Mutating a nanobody against a VapC45 PIN-like protein

The target is a VapC45 PIN-like domain-containing protein from Acetobacteraceae, possibly just one domain of it: MRFVFDENHPPILARVVAPLGELDGHNVTSVRDLGIAGMKDVELFGVLVDDTVRTVLLTTDKAMSRRQHEVAAIRDTGAIVVVGCKGWNQQGDVIERARHLVWWWPMMVQCAGNADRGSFLELPWSSKVAMLKRWRA

The starting binder is a 113-residue nanobody: QVQLQESGGGLVQPGGSLRLSCAASGTTISNKLLGWYRQAPGKERELVASIGSRNYLYYAESVEGRFTISRDNVKNTLYLQMNSLKPEDTAMYYCRDVLANSWGQGTQVTVSS

In silico complex, binder last:
Amino acid sequence: MRFVFDENHPPILARVVAPLGELDGHNVTSVRDLGIAGMKDVELFGVLVDDTVRTVLLTTDKAMSRRQHEVAAIRDTGAIVVVGCKGWNQQGDVIERARHLVWWWPMMVQCAGNADRGSFLELPWSSKVAMLKRWRA
Amino acid sequence: QVQLQESGGGLVQPGGSLRLSCAASGTTISNKLLGWYRQAPGKERELVASIGSRNYLYYAESVEGRFTISRDNVKNTLYLQMNSLKPEDTAMYYCRDVLANSWGQGTQVTVSS
């Protein structure tokens, strides 16, 4: 799979988990590192969807809440979206968020790999790893 | 090996048009995320337009409505049709296979009276 962190996540988060993704043949990057930052979300999700490689976009609840009127259009692109829970950027500093991401990484990959096209999954702020639930605004 | 070669740049008056071409060799461009970037003197390289594997389009706000990206899978060529050119469009233009991080050498576009 290809995992792409949007502008709502610092690029260092993608770089931290990229070596873990490579162990299982996954590519992990960010829109900033790809040089495509500044796209609107519908365009971003649309250009990133690939029929040959399952593409997963990582964003935040706050970002999705700001564009809730676009959720149906984003879903229609067929992208799989992992949404950091409400208050994601307030839960900890970048190091704590990186640790949390590493801790959840295997479960997130499993859930994203089995998700239907256009699925929105929530990544919670919890120390107990479980299957990701459907994201709800 | 995989190579991207831009052409079609030149000197044009404001309001004029140019069509840039990016010929690919060593790979096919169908189903790829491709982009046109530009770099003006003293500025960072910026994304101008892109086309996704499903032909989903993106344009930078500064060029929307004036530029059109397209690809011809038979000729294995990416295009940028540039209309209503302005002096601020003056830059070196590059094509890129975004996910492969492969760049062409660039073609100069100069918009001047």

The site on the target centers on a helical stretch carrying Glu43, Gly46 and Val47. Nearby are Leu34 and the loop holding Gly35, Ile36 and Met39, a second loop running from Val49 to Asp51, and a strand surface that includes Arg2. The nanobody starts with its CDR2 along the helical stretch and the second loop, its CDR3 at the target's Leu34, and part of its framework against the first loop. Residues are numbered sequentially along each chain, not by an antibody scheme.

Every structure and effect described here comes from computation, and none has been measured. Each candidate is made from the template, meaning the best design so far, and is compared with it.

1. Y56R/Y58F/R96Y, when placed in the template, shifts predicted binding very unfavorably. In the template, the binder's Tyr56 lies on the target's Gly46 and Val47, Tyr58 rests against the target's Met39 and Glu43, and Arg96 hydrogen bonds to the backbone of the target's Leu34. The candidate has no reliable pose, and with all three positions changed together, the loss cannot be assigned to any one. The starting design remains the template.

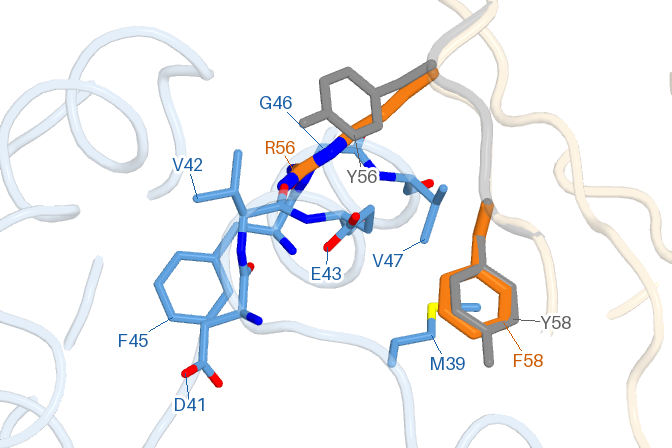
Y56R and Y58F, laid onto the earlier design's pose near the target's Met39, Glu43, Gly46 and Val47, with old side chains in gray, new ones in orange and target residues in blue. Throughout, dashed lines are the polar contacts of just the one model drawn; some don't hold up in repeat predictions, and the text doesn't count them.

2. Y56K is evaluated for its effect on binding, and the computed call is unfavorable. The binder gives up the ring that covers the target's Gly46 and Val47, and no dependable pose emerges for the lysine. Glycine leaves a shallow spot on a helix, which a flat ring can cover well. A flexible, charged chain is probably a poor substitute, even with the target's acidic Glu43 nearby. The mutation is dropped.

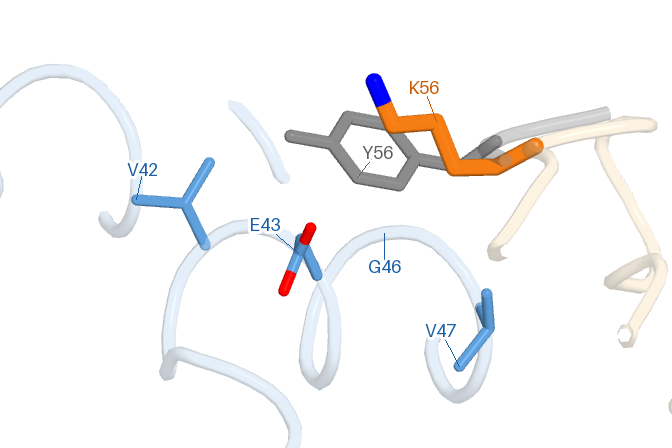
Y56K beside the target's Val42, Glu43, Gly46 and Val47.

3. With S53A/Y56F, the binder's predicted affinity rises. Its Ser53 had a hydrogen bond to the backbone of the target's Val49, whereas Ala53 leans on the target's Asp50. Phe56 keeps the contacts with the target's Gly46 and Val47 and adds Glu43. Removing the hydroxyl may let the ring settle more closely along the helix, though either mutation could be responsible for the gain. This candidate becomes the template.

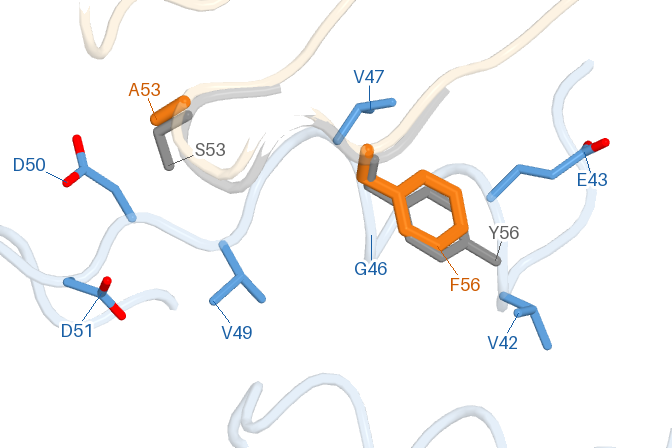
S53A and Y56F with the target's Glu43, Gly46, Val47, Val49 and Asp50.

4. Variant G52S is annotated as strongly affinity-lowering in the prediction. The binder's Gly52 only grazes the target's Val47, and serine makes fuller contact with it. That added contact does not explain the loss. Glycine allows backbone shapes that other residues find harder to adopt, so the cost may lie in how this version of CDR2 folds. The template keeps Gly52.

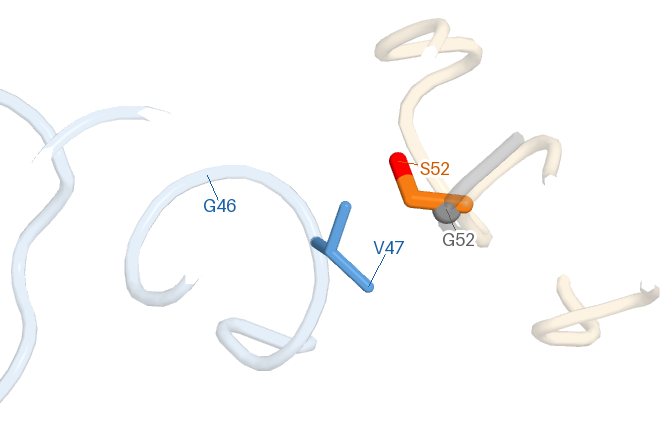
G52S next to the target's Gly46 and Val47.

5. Introducing F56Q/Y58L moves modelled binding in an unfavorable direction. The binder's Gln56 still meets the target's Gly46 and Val47 but loses Glu43. Leu58 retains the target's Met39 and Glu43 and also reaches Leu44 and Val47. In the framework, Tyr37 moves its hydrogen bond from the backbone of the target's Gly35 to that of Leu34, and now rests on Gly35. The new contacts apparently do not make up for losing both aromatic rings, and neither mutation is kept.

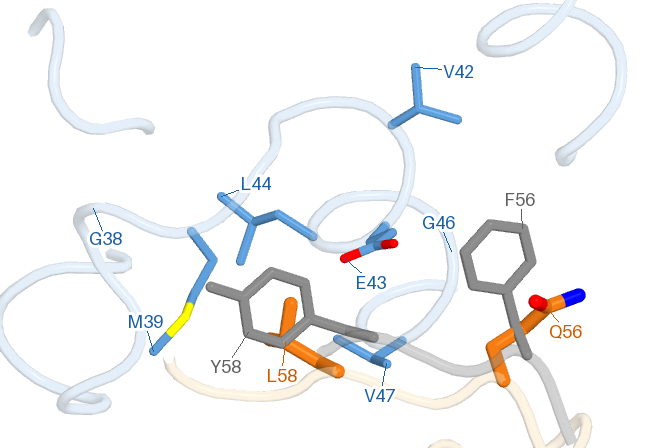
F56Q and Y58L among the target's Met39, Glu43, Leu44, Gly46 and Val47.

6. For R96Y/L99W, the computed verdict on binding is strongly unfavorable. The binder's Leu99 touches the target's Arg2 and Leu34, while the larger Trp99 spreads over Arg2, Val4, Asn27 and Thr29 and leaves Leu34. Tyr96 finds no lasting contact, so the hydrogen bond from Arg96 to the backbone of the target's Leu34 is gone. Losing that anchor is a plausible cause, although the pair does not separate the two effects. The template stands.

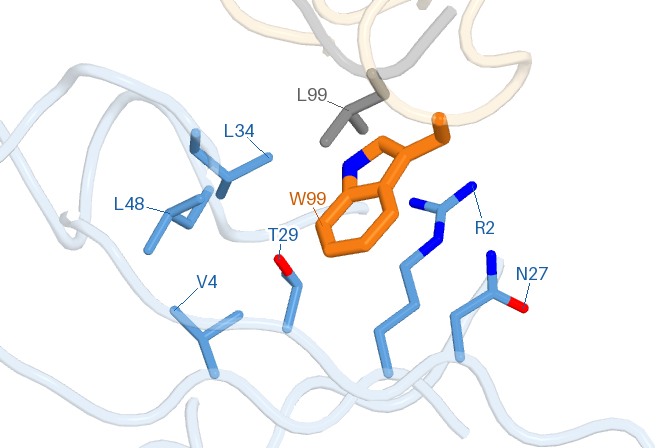
L99W against the target's Arg2, Val4, Asn27, Thr29 and Leu34.

7. When the binder is modified through R54H/Y58L, its expected affinity falls sharply. The template's Arg54 lies along the target's Val49 and Asp51, forms a salt bridge with Asp51 and hydrogen bonds to the backbone of Thr77. Histidine is shorter and mostly uncharged, so it is unlikely to do the same, and leucine removes the binder's ring from the target's Met39 and Glu43. The candidate cannot be placed with confidence and is set aside.

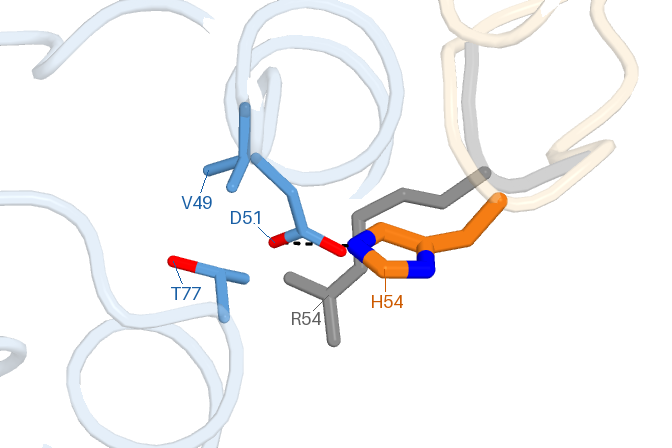
R54H near the target's Val49, Asp51 and Thr77.

8. Variant V98I is predicted to be affinity-preserving. In this template, the binder's Val98 only brushes the target's Leu34 and Ile36. Isoleucine, longer by one carbon, makes firmer contact with Ile36. The nonpolar chemistry suits that patch, but it brings no clear benefit here, so Val98 stays.

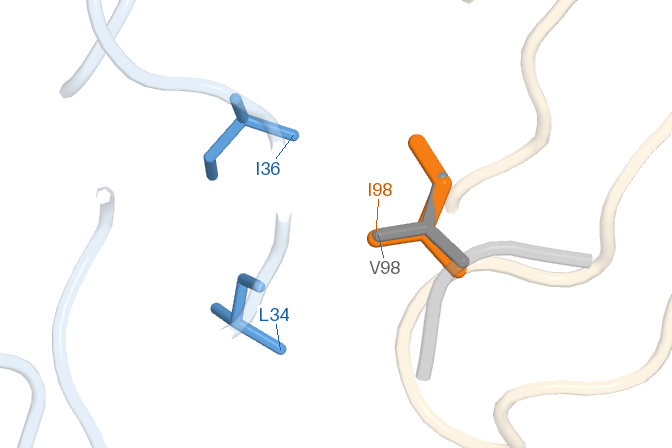
V98I beside the target's Leu34 and Ile36.

9. L33F/R54N leaves predicted binding about where it was. In CDR1, Leu33 touches the target's Val47, and Phe33 extends that contact to Ile36 and Leu48. Meanwhile the binder's Asn54 hardly reaches the target's Val49 and Asp51, and both the salt bridge and the hydrogen bond to Thr77 disappear. One reading is that better nonpolar packing offsets the lost polar contacts, though neither mutation is tested alone. The template is unchanged.

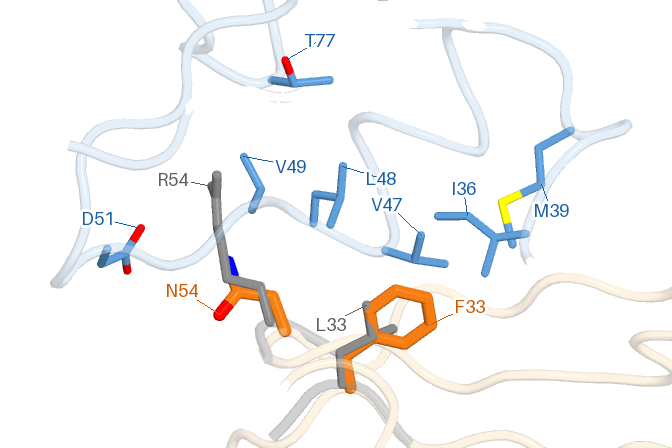
L33F and R54N with the target's Ile36, Val47, Leu48, Val49, Asp51 and Thr77.

10. N31G is assessed for its effect on binding, and the computed call is neutral. This CDR1 position is at the edge of the interface, with only a glancing approach to the target's Asp50 before and after the mutation. The side chain seems to contribute little, and the template retains Asn31.

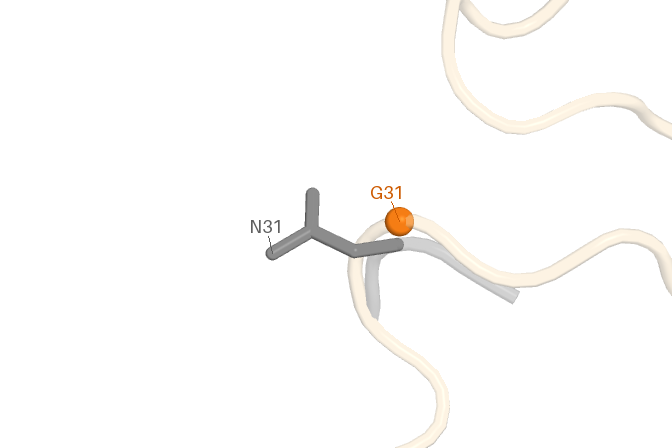
N31G, with no target residue close enough to be drawn.

11. With Y58T, modelled affinity drops steeply. The binder's Tyr58 lies against the target's Met39 and Glu43, and the threonine candidate has no trustworthy pose. Because this is a single mutation, the loss belongs to position 58. Threonine keeps a hydroxyl but lacks the reach and broad face of tyrosine, which suggests that the ring matters, perhaps as a partner for the methionine. Tyr58 stays.

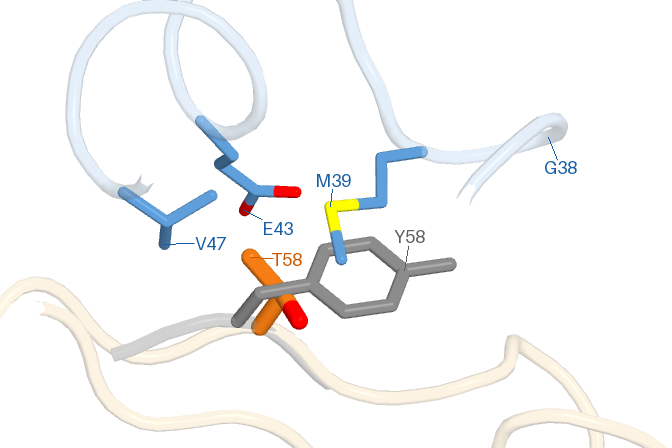
Y58T near the target's Gly38, Met39, Glu43 and Val47.

12. Variant S50W/G52W/L99W is computed to be strongly affinity-lowering. The binder's Ser50 sits just within reach of the target's Met39 and Val47, and Gly52 just within reach of Val47. Tryptophans at two such small positions could easily crowd the center of the interface. No convincing pose is found, so little can be said about Trp99, which replaces the leucine on the target's Arg2 and Leu34. None of the three is carried forward.

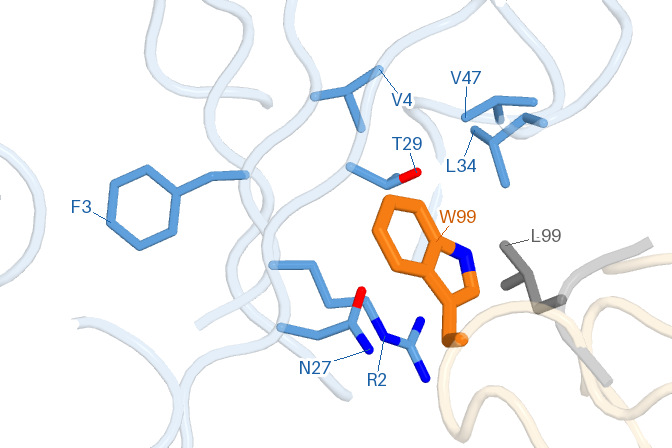
L99W near the target's Arg2, Val4, Asn27, Thr29 and Leu34.

13. G52S/N55D/L99W, when placed in the template, shifts predicted binding favorably. The binder's Trp99 covers the target's Arg2, Val4, Asn27 and Thr29 while keeping Leu34, this time with Arg96 still present. Ser52 presses on the target's Val47, Ala53 eases away from the target's Asp50, and position 55 makes no stable contact as either asparagine or aspartate. The broad tryptophan contact is a tempting explanation, but it is not isolated. G52S does badly alone in candidate 4, so its effect may depend on its companions. All three enter the template.

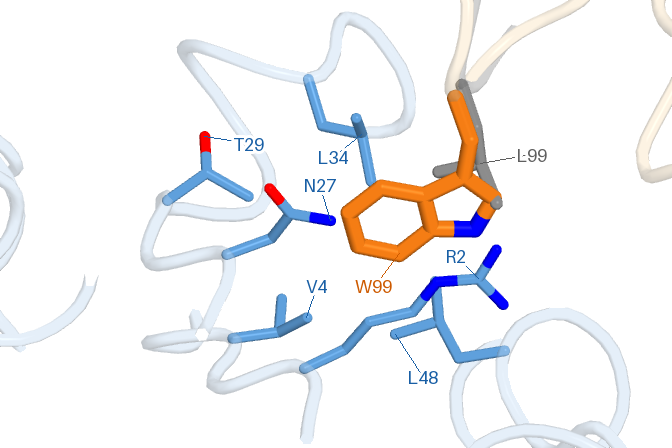
L99W with the target's Arg2, Val4, Asn27, Thr29 and Leu34.

14. The computed call on F56L/Y58R is strongly unfavorable for binding. The binder's Leu56 holds only the target's Gly46, giving up Glu43 and Val47. Arg58 keeps the target's Met39 and Glu43, adds Val47 and forms a salt bridge with Glu43, while the binder's Arg54 loses its packing against the target's Asp51. An exposed salt bridge competes with water and may be poor compensation for two aromatic rings. The template keeps both rings.

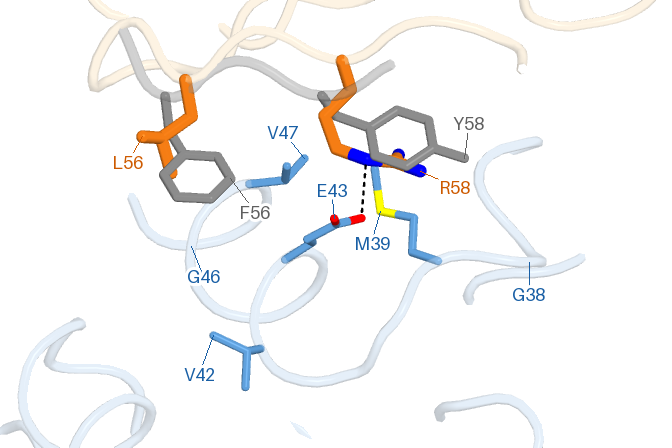
F56L and Y58R along the target's Met39, Glu43, Gly46 and Val47.

15. Through S50F/R54K/W99E, the binder's predicted affinity falls a long way. Phenylalanine puts bulk where Ser50 skims the target's Met39 and Val47. Lysine keeps the charge of Arg54 but lacks the forked tip that helps it reach both Asp51 and Thr77 on the target. Glutamate could in principle pair with the target's Arg2, but it gives up the wide face of Trp99. Without a credible pose these remain possibilities, and the candidate is discarded.

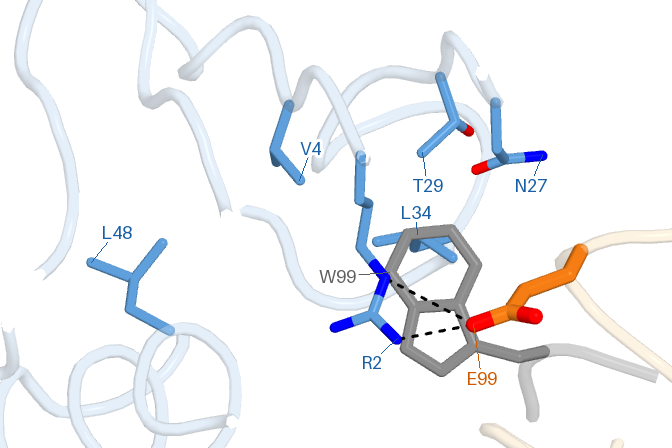
W99E near the target's Arg2, Val4, Asn27, Thr29 and Leu34.

16. Variant R54P/F56T/Y58F is annotated as severely affinity-lowering in the model. Proline constrains the CDR2 backbone and cannot form a salt bridge with the target's Asp51. Threonine takes the ring off the target's Gly46 and Val47, and phenylalanine removes the hydroxyl from the ring beside the target's Met39 and Glu43. The pose is uncertain, and the mild Y58F cannot be judged in such company. The template stays as it is.

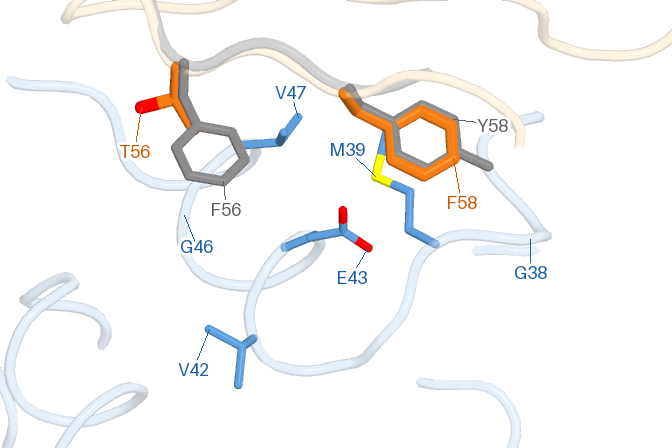
F56T and Y58F near the target's Met39, Glu43, Gly46 and Val47.

17. A53S/F56Y/W99L shifts expected binding very unfavorably. It restores three starting residues, undoing the binder's Phe56 on the target's helix, Trp99 on its strands and Ala53 near its Asp50, and no reliable pose results. What remains is the starting design plus G52S/N55D. Those two mutations therefore seem to need at least one of the three residues just removed, all of which the template retains.

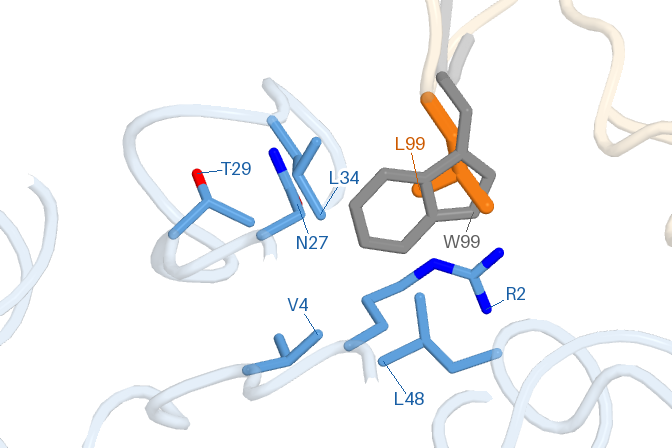
W99L near the target's Arg2, Val4, Asn27, Thr29 and Leu34.

18. V98I is evaluated in the current template, and the computed call on binding is favorable. The binder's Val98 now sits against the target's Leu34, and isoleucine keeps that contact while adding Ile36. The same mutation is neutral in candidate 8, where it packs against Ile36 only. Perhaps the neighboring Trp99 positions CDR3 so that the extra carbon is more useful, though Ser52 and Asp55 have also arrived since then. Ile98 joins the template.

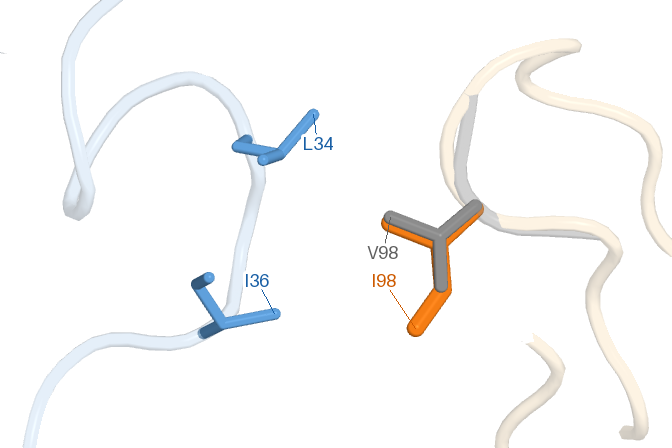
V98I against the target's Leu34 and Ile36.

Candidate 18 is the best design overall, carrying G52S/S53A/N55D/Y56F/V98I/L99W. It is predicted to bind far better than the starting nanobody, with moderate confidence in the modelled interface.

Its sequence is: QVQLQESGGGLVQPGGSLRLSCAASGTTISNKLLGWYRQAPGKERELVASISARDFLYYAESVEGRFTISRDNVKNTLYLQMNSLKPEDTAMYYCRDIWANSWGQGTQVTVSS

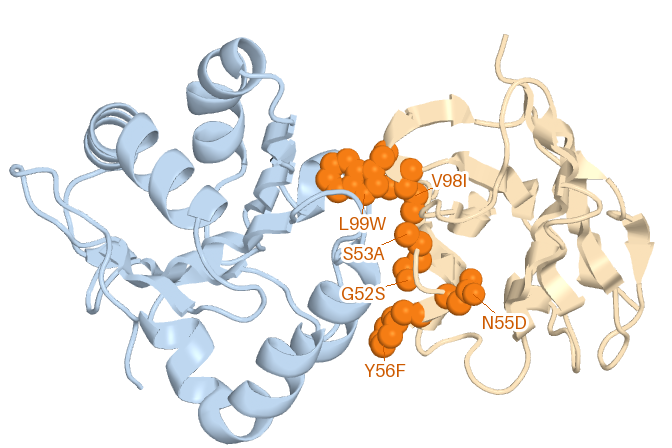
The whole final complex, with the target in pale blue, the binder in pale orange and the side chains that differ from the start as orange spheres.

For this target, the predictions favor aromatic rings along the helical stretch: binder Phe56 over the target's Glu43, Gly46 and Val47, and binder Tyr58 against Met39 and Glu43. Every candidate that puts a nonaromatic residue at either position fares worse, even when it gains a salt bridge. In CDR3, they favor nonpolar bulk, with Ile98 on the target's Leu34 and Ile36 and Trp99 reaching from Leu34 across the strand surface around Arg2. The support for Trp99, like that for Phe56, comes from combined mutations.

The favored design also keeps its polar anchors. Binder Arg96 and Tyr37 bond to the target's backbone at Leu34 and Gly35, and binder Arg54 pairs with the target's Asp51, although Asn54 is tolerated alongside Phe33. Binder Leu33 and Leu47 supply nonpolar contacts with the target's Val47 and Ile36, respectively.

The predictions argue for keeping binder positions 50 and 52 small, and against a positive charge at 56 or a tyrosine at 96, though most of those changes are seen only in combination. They favor Ser52 only together with the other retained mutations, and Ile98 only in the later template, so a mutation's predicted value here depends on the design that receives it.